The target is the flagellar biosynthesis protein FlgA from Micromonospora, or possibly one domain of it. The binder is a small protein of 67 residues. What follows is computed, not measured: a structure prediction model scores each interface, and that score, not an assay, decides whether a variant counts as better or worse.

Target sequence: MTGPAADAGQEDAPGAERDAVPPLPAGTVGVPVRLAEPAALAVLRPGLRVDLLVAPAGGRPGETSLLAGRALVLDVVGAGATDGSGAVYLALRPDQAQRVVGQPDGSRFAVVVRE

Starting design: GYTIRLYDENGKLREFTLDEMDYHFYELVKKLYKDQEMTIEEQEYGGRTAIIIKLSDGSIVVFPKPQ

Folding the sequences together gives this model.
């Protein structure tokens, strides 16, 4: 009896790699963003463009704003997670990335998927 | 909550109540894309029911279904 073969379940990937992570555009950094509605991750795929909206924690109603227009989706992780741990990775300019990471705790993000 | 009314894809008028934050996102979407028509539908994602608002150019935004 030969030892366990790592042959089961390993399939060829015959050119069906259309979901590959896009190259990071020049002048941008990849930023993970958690969305206010985790179900929105189900409609995101690498290569899409999104408008990123933010509602700052503790902010007034009029402070909800467009943070980044037509940002490239680099990847989506944890889209099936029921605990809300998933995120979308967006290519953002450094100034936009700073605005994302500088939001107060409890701030919420939403995306509009553009075509 | 805040009530919104939109037609679904079948032409039926639907009414949903959003919490304050989702209403502000909805109002921002209306402002940013003011030349577009909107329709609304419900869809399940991972056992959760969500609301999808579709814009006439094919753009979409997803909100939680209000209780």
């Amino acid at each position: 009896m030969t030892g366990p073969a790592a042959d089961a379940g390993q399939e060829d990937a015959p050119g069906a790699e259309r979901d590959a992570v896009p190259p990071l555009p020049a002048g941008t950094v990849g930023v993970p963003v958690r969305l206010a509605e985790p179900a929105a991750l189900a409609v995101l795929r690498p290569g899409l463009r999104v408008d990123l909206l933010v509602a700052p924690a503790g902010g007034r109603p009029g402070e909800t704003s467009l943070l980044a227009g037509r940002a490239l989706v680099l990847d989506v992780v944890g889209a099936g997670a029921t605990d809300g741990s998933g995120a979308v990775y967006l290519a953002l300019r450094p100034d936009q990335a700073q605005r994302v990471v500088g939001q107060p705790d409890g701030s919420r993000f939403a995306v509009v998927v553009r075509e | 909550g805040y009530t919104i009314r939109l037609y679904d894809e079948n032409g039926k008028l639907r009414e949903f109540t959003l919490d304050e934050m989702d209403y502000h996102f909805y109002e921002l979407v209306k402002k940013l894309y003011k030349d577009q028509e909107m329709t609304i539908e419900e869809q399940e994602y991972g056992g959760r029911t969500a609301i999808i608002i579709k814009l006439s150019d094919g753009s979409i935004v997803v909100f939680p279904k209000p209780q």

In its predicted pose, the starting design meets the target with one helix and a few strands. Phe25, on the binder's helix, sits among target residues Leu53, Val54, Ala55, Arg108, Phe109 and Ala110. Nearby on that helix, Leu28 packs against Leu53, Thr64 and Ser65, and His24 against Pro61. Binder strand residue Ile60 packs on target Val43 and Val113, and its backbone hydrogen-bonds with the backbone of Val113. Around these greasy contacts lie polar ones: binder Tyr33 hydrogen-bonds to target Asp51, Ser59 to Arg114, and Asp57 forms a salt bridge with Arg114. Binder Tyr45 covers target Ala39, Ala42 and Val43. This is the first working design; each variant below is compared with the working design of its moment.

## Phe25 and Ile60

Does F25W together with I60N strengthen or weaken the complex with the target? It is predicted to weaken it, by a large margin, so the working design stays. Phe25 fills the greasy pocket and Ile60 packs on target Val43 and Val113. The variant has no reliable predicted pose, so its new contacts can't be read. One likely factor is that Asn60 puts a polar side chain beside two valines.

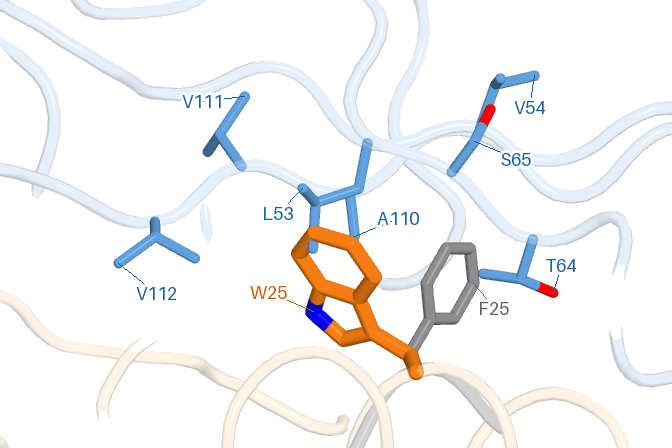
F25W near target residues Leu53, Val54, Thr64 and Ala110, with the old side chain in gray, the new one in orange and the target in blue, laid onto the earlier pose. The close-ups each come from a single predicted structure, whose polar contacts are dashed; only those that persist from model to model count as bonds in the text.

## Ala50 and Ile60

Give me a call on A50S with I60F: keep, cut, or indifferent? Keep; predicted binding improves, and both mutations join the working design. Phe60 holds the same contacts as Ile60, packing on target Val43 and Val113 and keeping the backbone hydrogen bond with Val113. Ser50 only grazes target Glu37 and Ala39. The larger phenyl ring probably covers the valines more fully, though the pair is not tested apart.

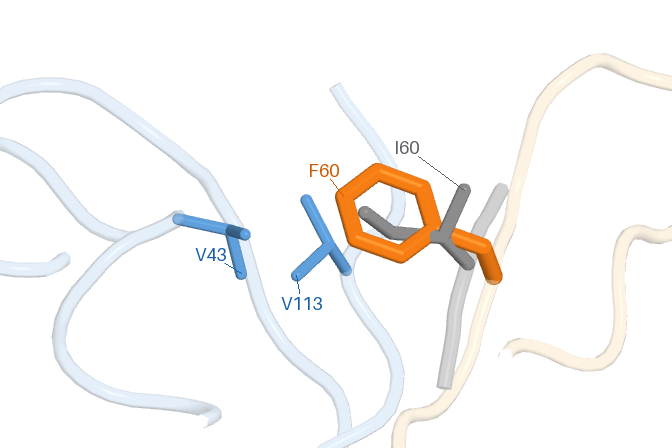
I60F beside target residues Val43 and Val113.

## Asp19, Glu20, Tyr33 and Phe60

Does the set D19E, E20R, Y33E and F60M leave binding intact? No, it is predicted to impair it, and the working design is unchanged. Met60 keeps Phe60's contacts, while Glu19 and Arg20 do little at the interface. The clearer change is at 33: Tyr33 hydrogen-bonds to target Asp51, but Glu33 sits close to that same acid. It does gain a salt bridge with target Arg114, yet the repulsion between like charges may cost more.

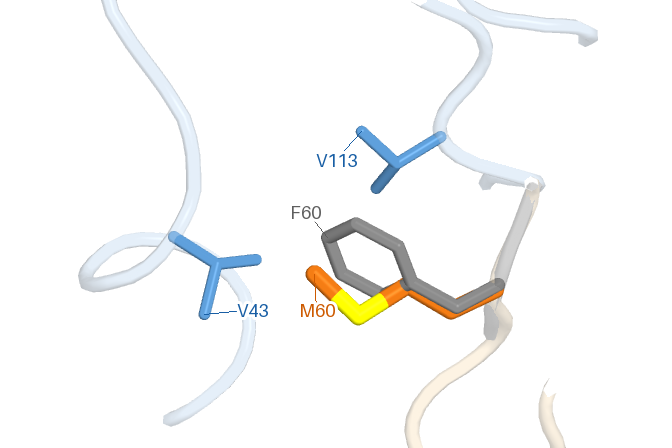
F60M beside target residues Val43 and Val113.

## Leu32, Tyr33, Val62 and Pro64

Does combining L32V, Y33R, V62F and P64V strengthen or weaken the complex with the target? The model expects it to be much weaker, so nothing carries forward. In the working design, Leu32 packs on target Leu66, Tyr33 engages Asp51, Val112 and Arg114, Val62 packs on Ala40, and Pro64 rests on Glu37. The variant gives no pose that can be trusted, so the contacts can't say which mutation does the harm.

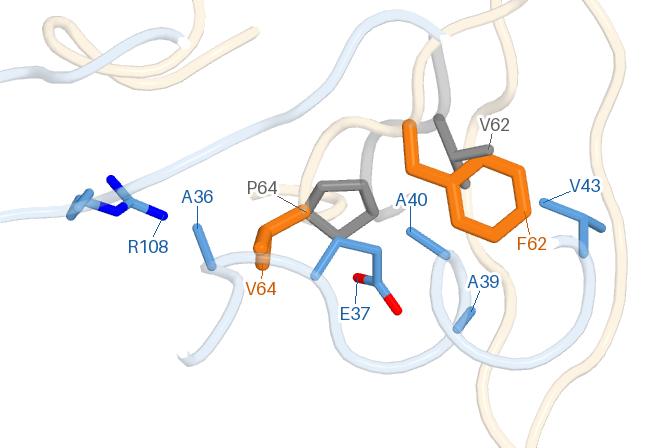
V62F and P64V near target residues Glu37, Ala39, Ala40 and Val43.

## Glu20, Leu32, Tyr33 and Tyr45

Give me a call on E20P, L32F, Y33F and Y45L: keep, cut, or indifferent? Cut; predicted binding worsens sharply, and the working design stands. Phe32 still packs on target Leu66, and Leu45 still reaches Ala42 and Val43 but not Ala39. Position 20 has no steady contact before or after. Phe33 keeps Val112 and Arg114 but, lacking a hydroxyl, loses the hydrogen bond to Asp51. That loss plausibly contributes, but four mutations share the result.

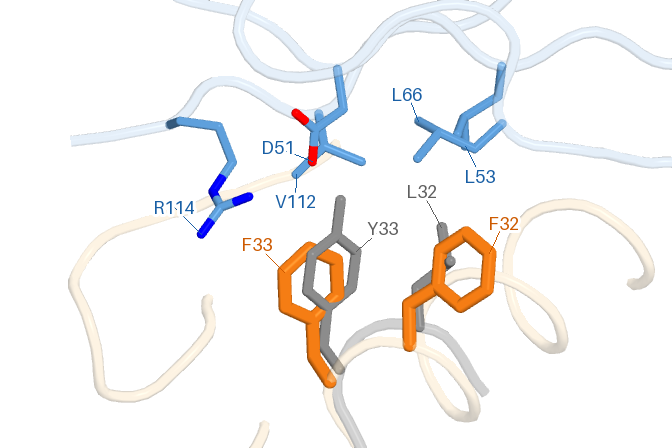
Y33F and L32F near target residues Asp51, Leu66, Val112 and Arg114.

## Gln36 and Phe63

Does Q36N with F63N leave binding intact? No, the prediction is badly impaired, and the working design holds. On the binder, Gln36 only grazes target Arg114, and Asn36 loses even that; residue 63 lightly touches Glu37 either way. Elsewhere, Tyr45 turns to Ala79 and gives up Val43, while Leu32 loses Leu66. These shifts are too modest to explain so large a drop.

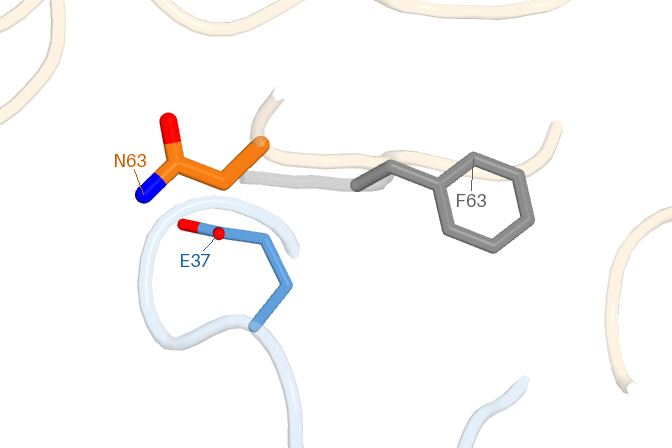
F63N near target residue Glu37, with the old binder laid onto the new pose.

## Asp19, Leu28, Asp57 and Val61

Does the group D19S, L28Y, D57N and V61Y strengthen or weaken the complex with the target? It weakens it greatly, by prediction, and the working design remains. Tyr28 keeps Leu28's contacts and adds target Leu66, including a hydrogen bond to its backbone. Tyr61 still packs on Val112 and adds Ala110. Position 19 has no steady contact. Asn57, however, is neutral: Asp57's salt bridge with target Arg114 gives way to a hydrogen bond with Glu115, a likely part of the loss.

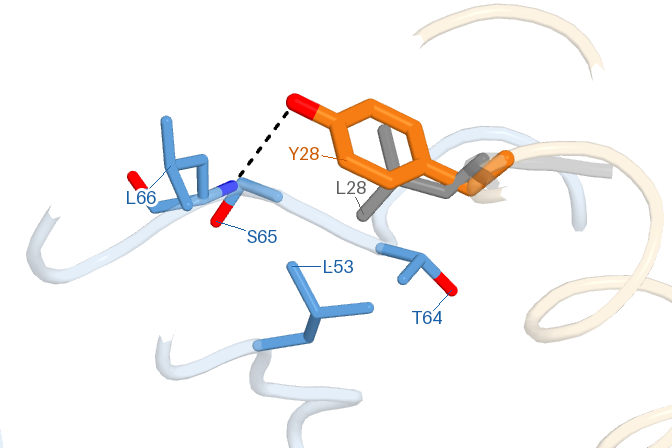
L28Y near target residues Leu53, Thr64, Ser65 and Leu66.

## Met21, His24, Tyr45 and Gly46

Give me a call on M21T, H24Q, Y45F and G46N: keep, cut, or indifferent? Keep; predicted binding improves, and all four mutations enter the working design. Thr21 still packs on target Arg108 but leaves Ala55. Phe45 holds Tyr45's place on Ala39, Ala42 and Val43, and Asn46 just reaches Gly80. Gln24 keeps Pro61 and adds packing and a hydrogen bond to Thr64. That new polar match may help, though no variant isolates it.

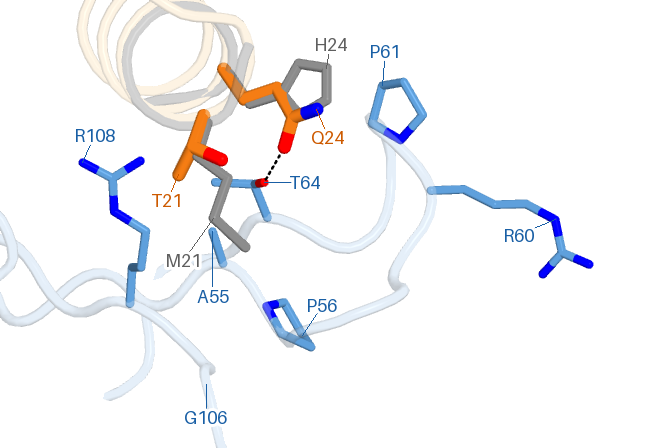
H24Q and M21T near target residues Pro61, Thr64, Ala55 and Arg108.

## Ser50, Ser59, Phe60 and Phe63

Does the combination S50A, S59Y, F60Q and F63Y leave binding intact? No, it is predicted to impair it, and the working design stays put. Tyr63 gains contacts with target Glu37 and Ala39, while Ala50 loses a light touch. Tyr59 gives up Ser59's hydrogen bond to Arg114 and takes over the backbone pairing with Val113. Gln60 drops Val43 and Val113 for Val112. A polar side chain probably serves this greasy spot less well than Phe60.

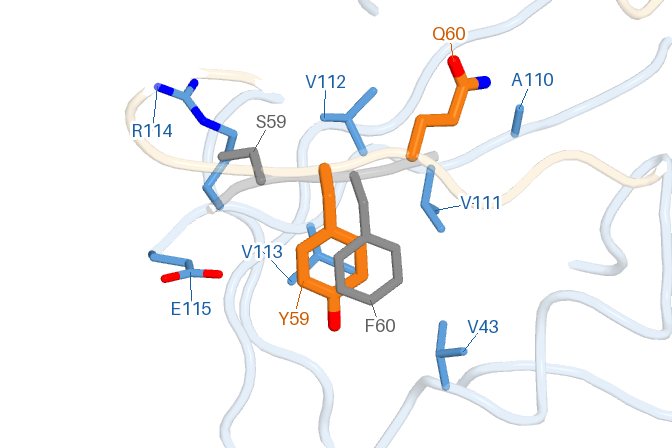
S59Y and F60Q near target residues Val43, Val112, Val113 and Arg114.

## Glu20 and Ser59

Does E20V with S59W strengthen or weaken the complex with the target? The predicted complex is far weaker, so the working design is kept. Val20 loses only a faint touch on target Pro61. Trp59 packs on Val112, Val113 and Arg114 but lacks Ser59's hydrogen bond to Arg114, and the neighboring salt bridge from binder Asp57 to Arg114 disappears too. The bulk of Trp59 may be what disturbs this polar cluster.

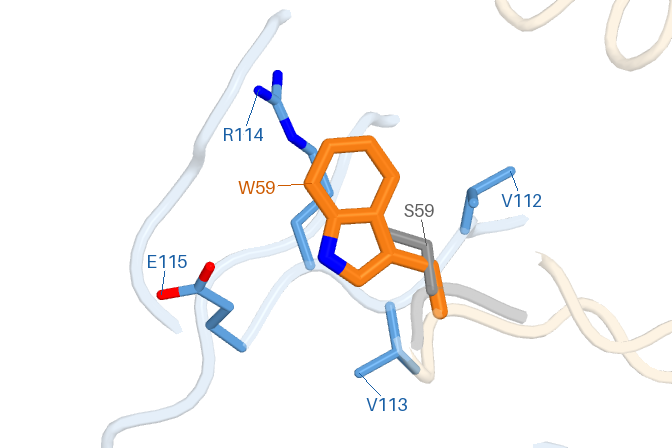
S59W near target residues Val112, Val113, Arg114 and Glu115.

## Phe25, Asn46, Phe63 and Pro64

Give me a call on F25L, N46D, F63L and P64I: keep, cut, or indifferent? Cut; predicted binding worsens by a wide margin, and the working design is untouched. Asp46 and Leu63 make only light contacts, and Ile64 keeps target Glu37 while adding Ala36. Phe25 touches residues all around its pocket, whereas Leu25 packs on Ala55 alone. The smaller, non-aromatic side chain probably leaves the pocket underfilled.

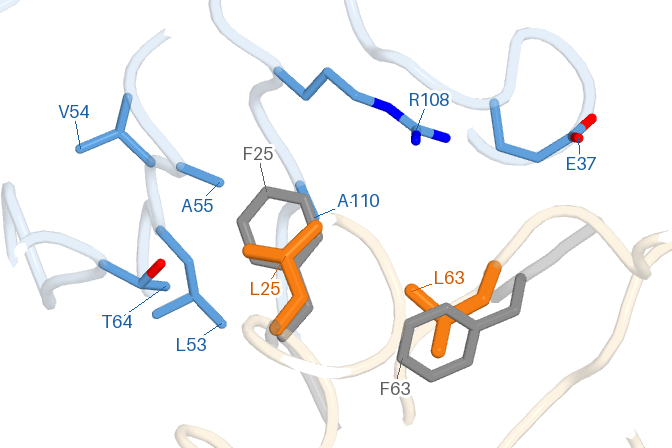
F25L and F63L near target residues Leu53, Val54, Ala55, Arg108 and Glu37.

## Tyr33, Asn46, Phe60 and Phe63

Does the set Y33H, N46T, F60I and F63Y leave binding intact? No, the model has it heavily impaired, and the working design continues. Tyr33 engages target Asp51, Val112 and Arg114, and Phe60 covers Val43 and Val113; F60I restores the starting residue there. Asn46 and Phe63 make only faint contacts. With no dependable pose for the variant, its contacts offer no explanation.

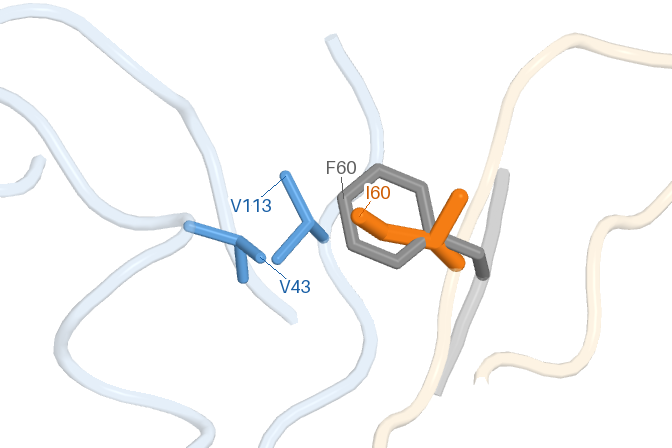
F60I beside target residues Val43 and Val113.

## Tyr33, Phe45, Asn46 and Phe60

Does joining Y33E, F45Q, N46D and F60Y strengthen or weaken the complex with the target? It is predicted to weaken it, and the working design stays. Tyr60 keeps all of Phe60's contacts, and Asp46 loses a faint one. Gln45 only skims target Ala42 and Val43, where Phe45 packs firmly. Glu33 again pairs with Arg114 but again lies near Asp51, so charge repulsion is a reasonable suspect.

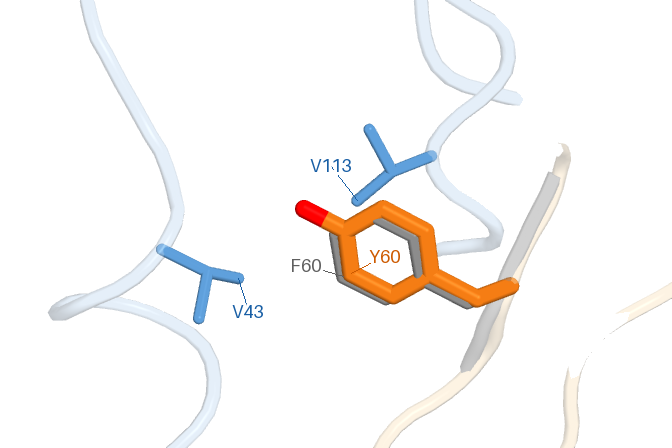
F60Y beside target residues Val43 and Val113.

## Tyr33 and Asp57

Give me a call on Y33F with D57E: keep, cut, or indifferent? Cut; predicted binding worsens, and the working design is retained. Glu57 carries the same charge as Asp57 and keeps the salt bridge with target Arg114. Phe33 still packs on Val112 and Arg114 but loses the hydrogen bond to Asp51, and binder Leu32 lets go of Leu66. The missing hydroxyl at 33 is the likelier cause, though the two mutations are not separated.

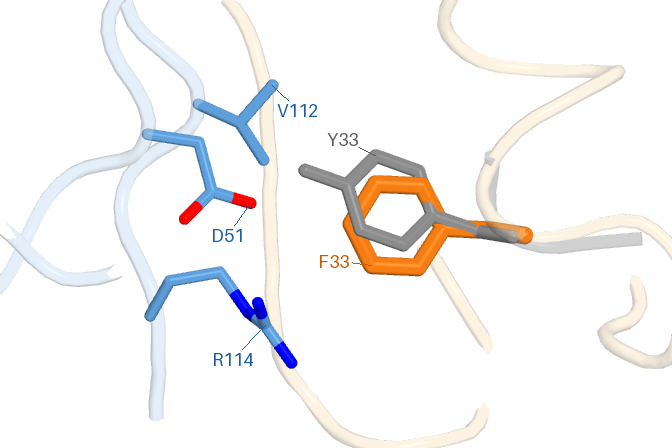
Y33F near target residues Asp51, Val112 and Arg114.

## Asp22, Glu27, Phe63 and Pro64

Does the group D22M, E27L, F63L and P64S leave binding intact? Yes, and it is predicted to improve it, so all four mutations carry forward. Met22 packs on target Ala36 and Glu37, where Asp22 has no steady contact. Ser64 still packs on Glu37 and adds a hydrogen bond to it. Leu27 makes no steady contact and Leu63 a light one, while Gln24 and Phe25 both lose Thr64. Replacing an acid near Glu37 with a neutral, greasy side chain may help.

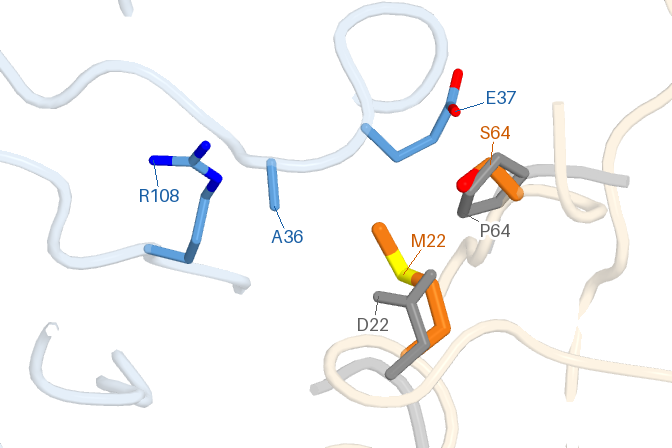
D22M and P64S near target residues Ala36, Glu37 and Arg108.

## Glu20, Phe25, Phe45 and Ser59

Does the set E20Q, F25Y, F45W and S59F strengthen or weaken the complex with the target? It weakens it severely, by prediction, and the working design is unchanged. Tyr25 gains a hydrogen bond to the backbone of target Arg108 but loses Leu53 and Val54. Trp45 leaves Ala42 and Val43, and Gln20 loses a faint touch. Phe59 takes over the contacts with Val43 and Val113 from Phe60. It can't replace Ser59's hydrogen bond to Arg114, which may be part of the cost.

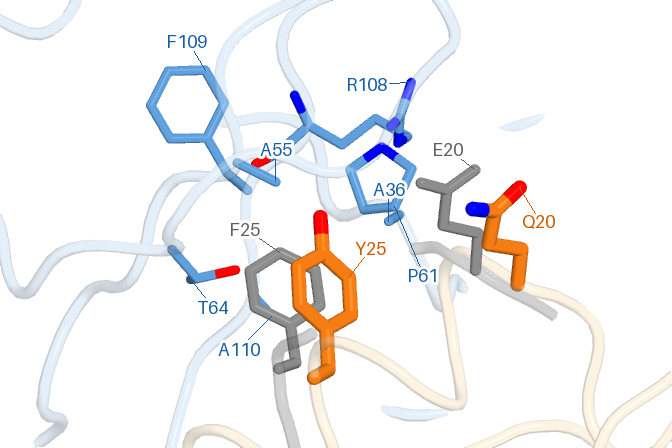
F25Y and E20Q near target residues Ala55, Pro61, Arg108, Phe109 and Ala110.

## The best design

The overall best is the working design that includes D22M, E27L, F63L and P64S. It is predicted to be far better than the start.

Final sequence: GYTIRLYDENGKLREFTLDETMYQFYLLVKKLYKDQEMTIEEQEFNGRTSIIIKLSDGSFVVLSKPQ

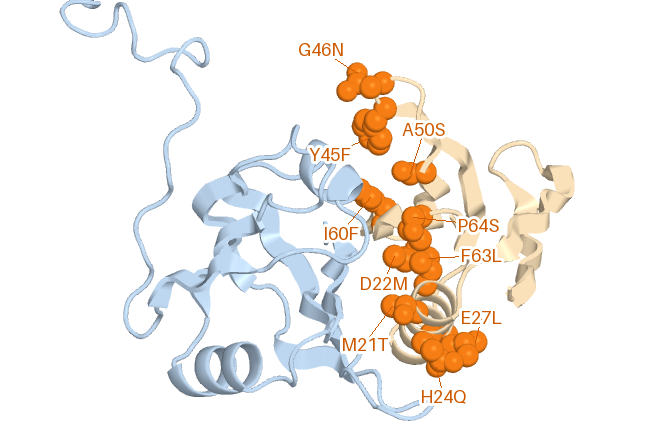
The whole final complex, with the target in pale blue, the binder in pale orange and the side chains that differ from the start as orange spheres.

## What this target wants from a binder

The predictions favor a large aromatic side chain in the pocket formed by target Leu53, Val54, Ala55, Arg108, Phe109 and Ala110. Phe25 fills it; Trp, Leu and Tyr appear there only in much weaker variants, always alongside other mutations. Over target Val43 and Val113, Phe60 does best. Met and Tyr keep its contacts yet sit in losing sets, and polar Asn and Gln look like poor choices. Phe45 suits the neighboring patch of Ala39, Ala42 and Val43.

At the polar edge, the predictions favor Tyr33, which both packs and hydrogen-bonds to Asp51. Every replacement tried there falls in a losing variant, and an acid beside Asp51 seems especially unwise. Target Arg114 wants an acid at 57 and the small, polar Ser59; the bulky aromatics tried at 59 all lose, though never alone. Near target Glu37, Met22 and Ser64 belong to a winning set, so neutral side chains that can pack or hydrogen-bond look sensible. Because nearly every result comes from mutations made together, these are leads to test one at a time, and only an experiment can show whether the design binds.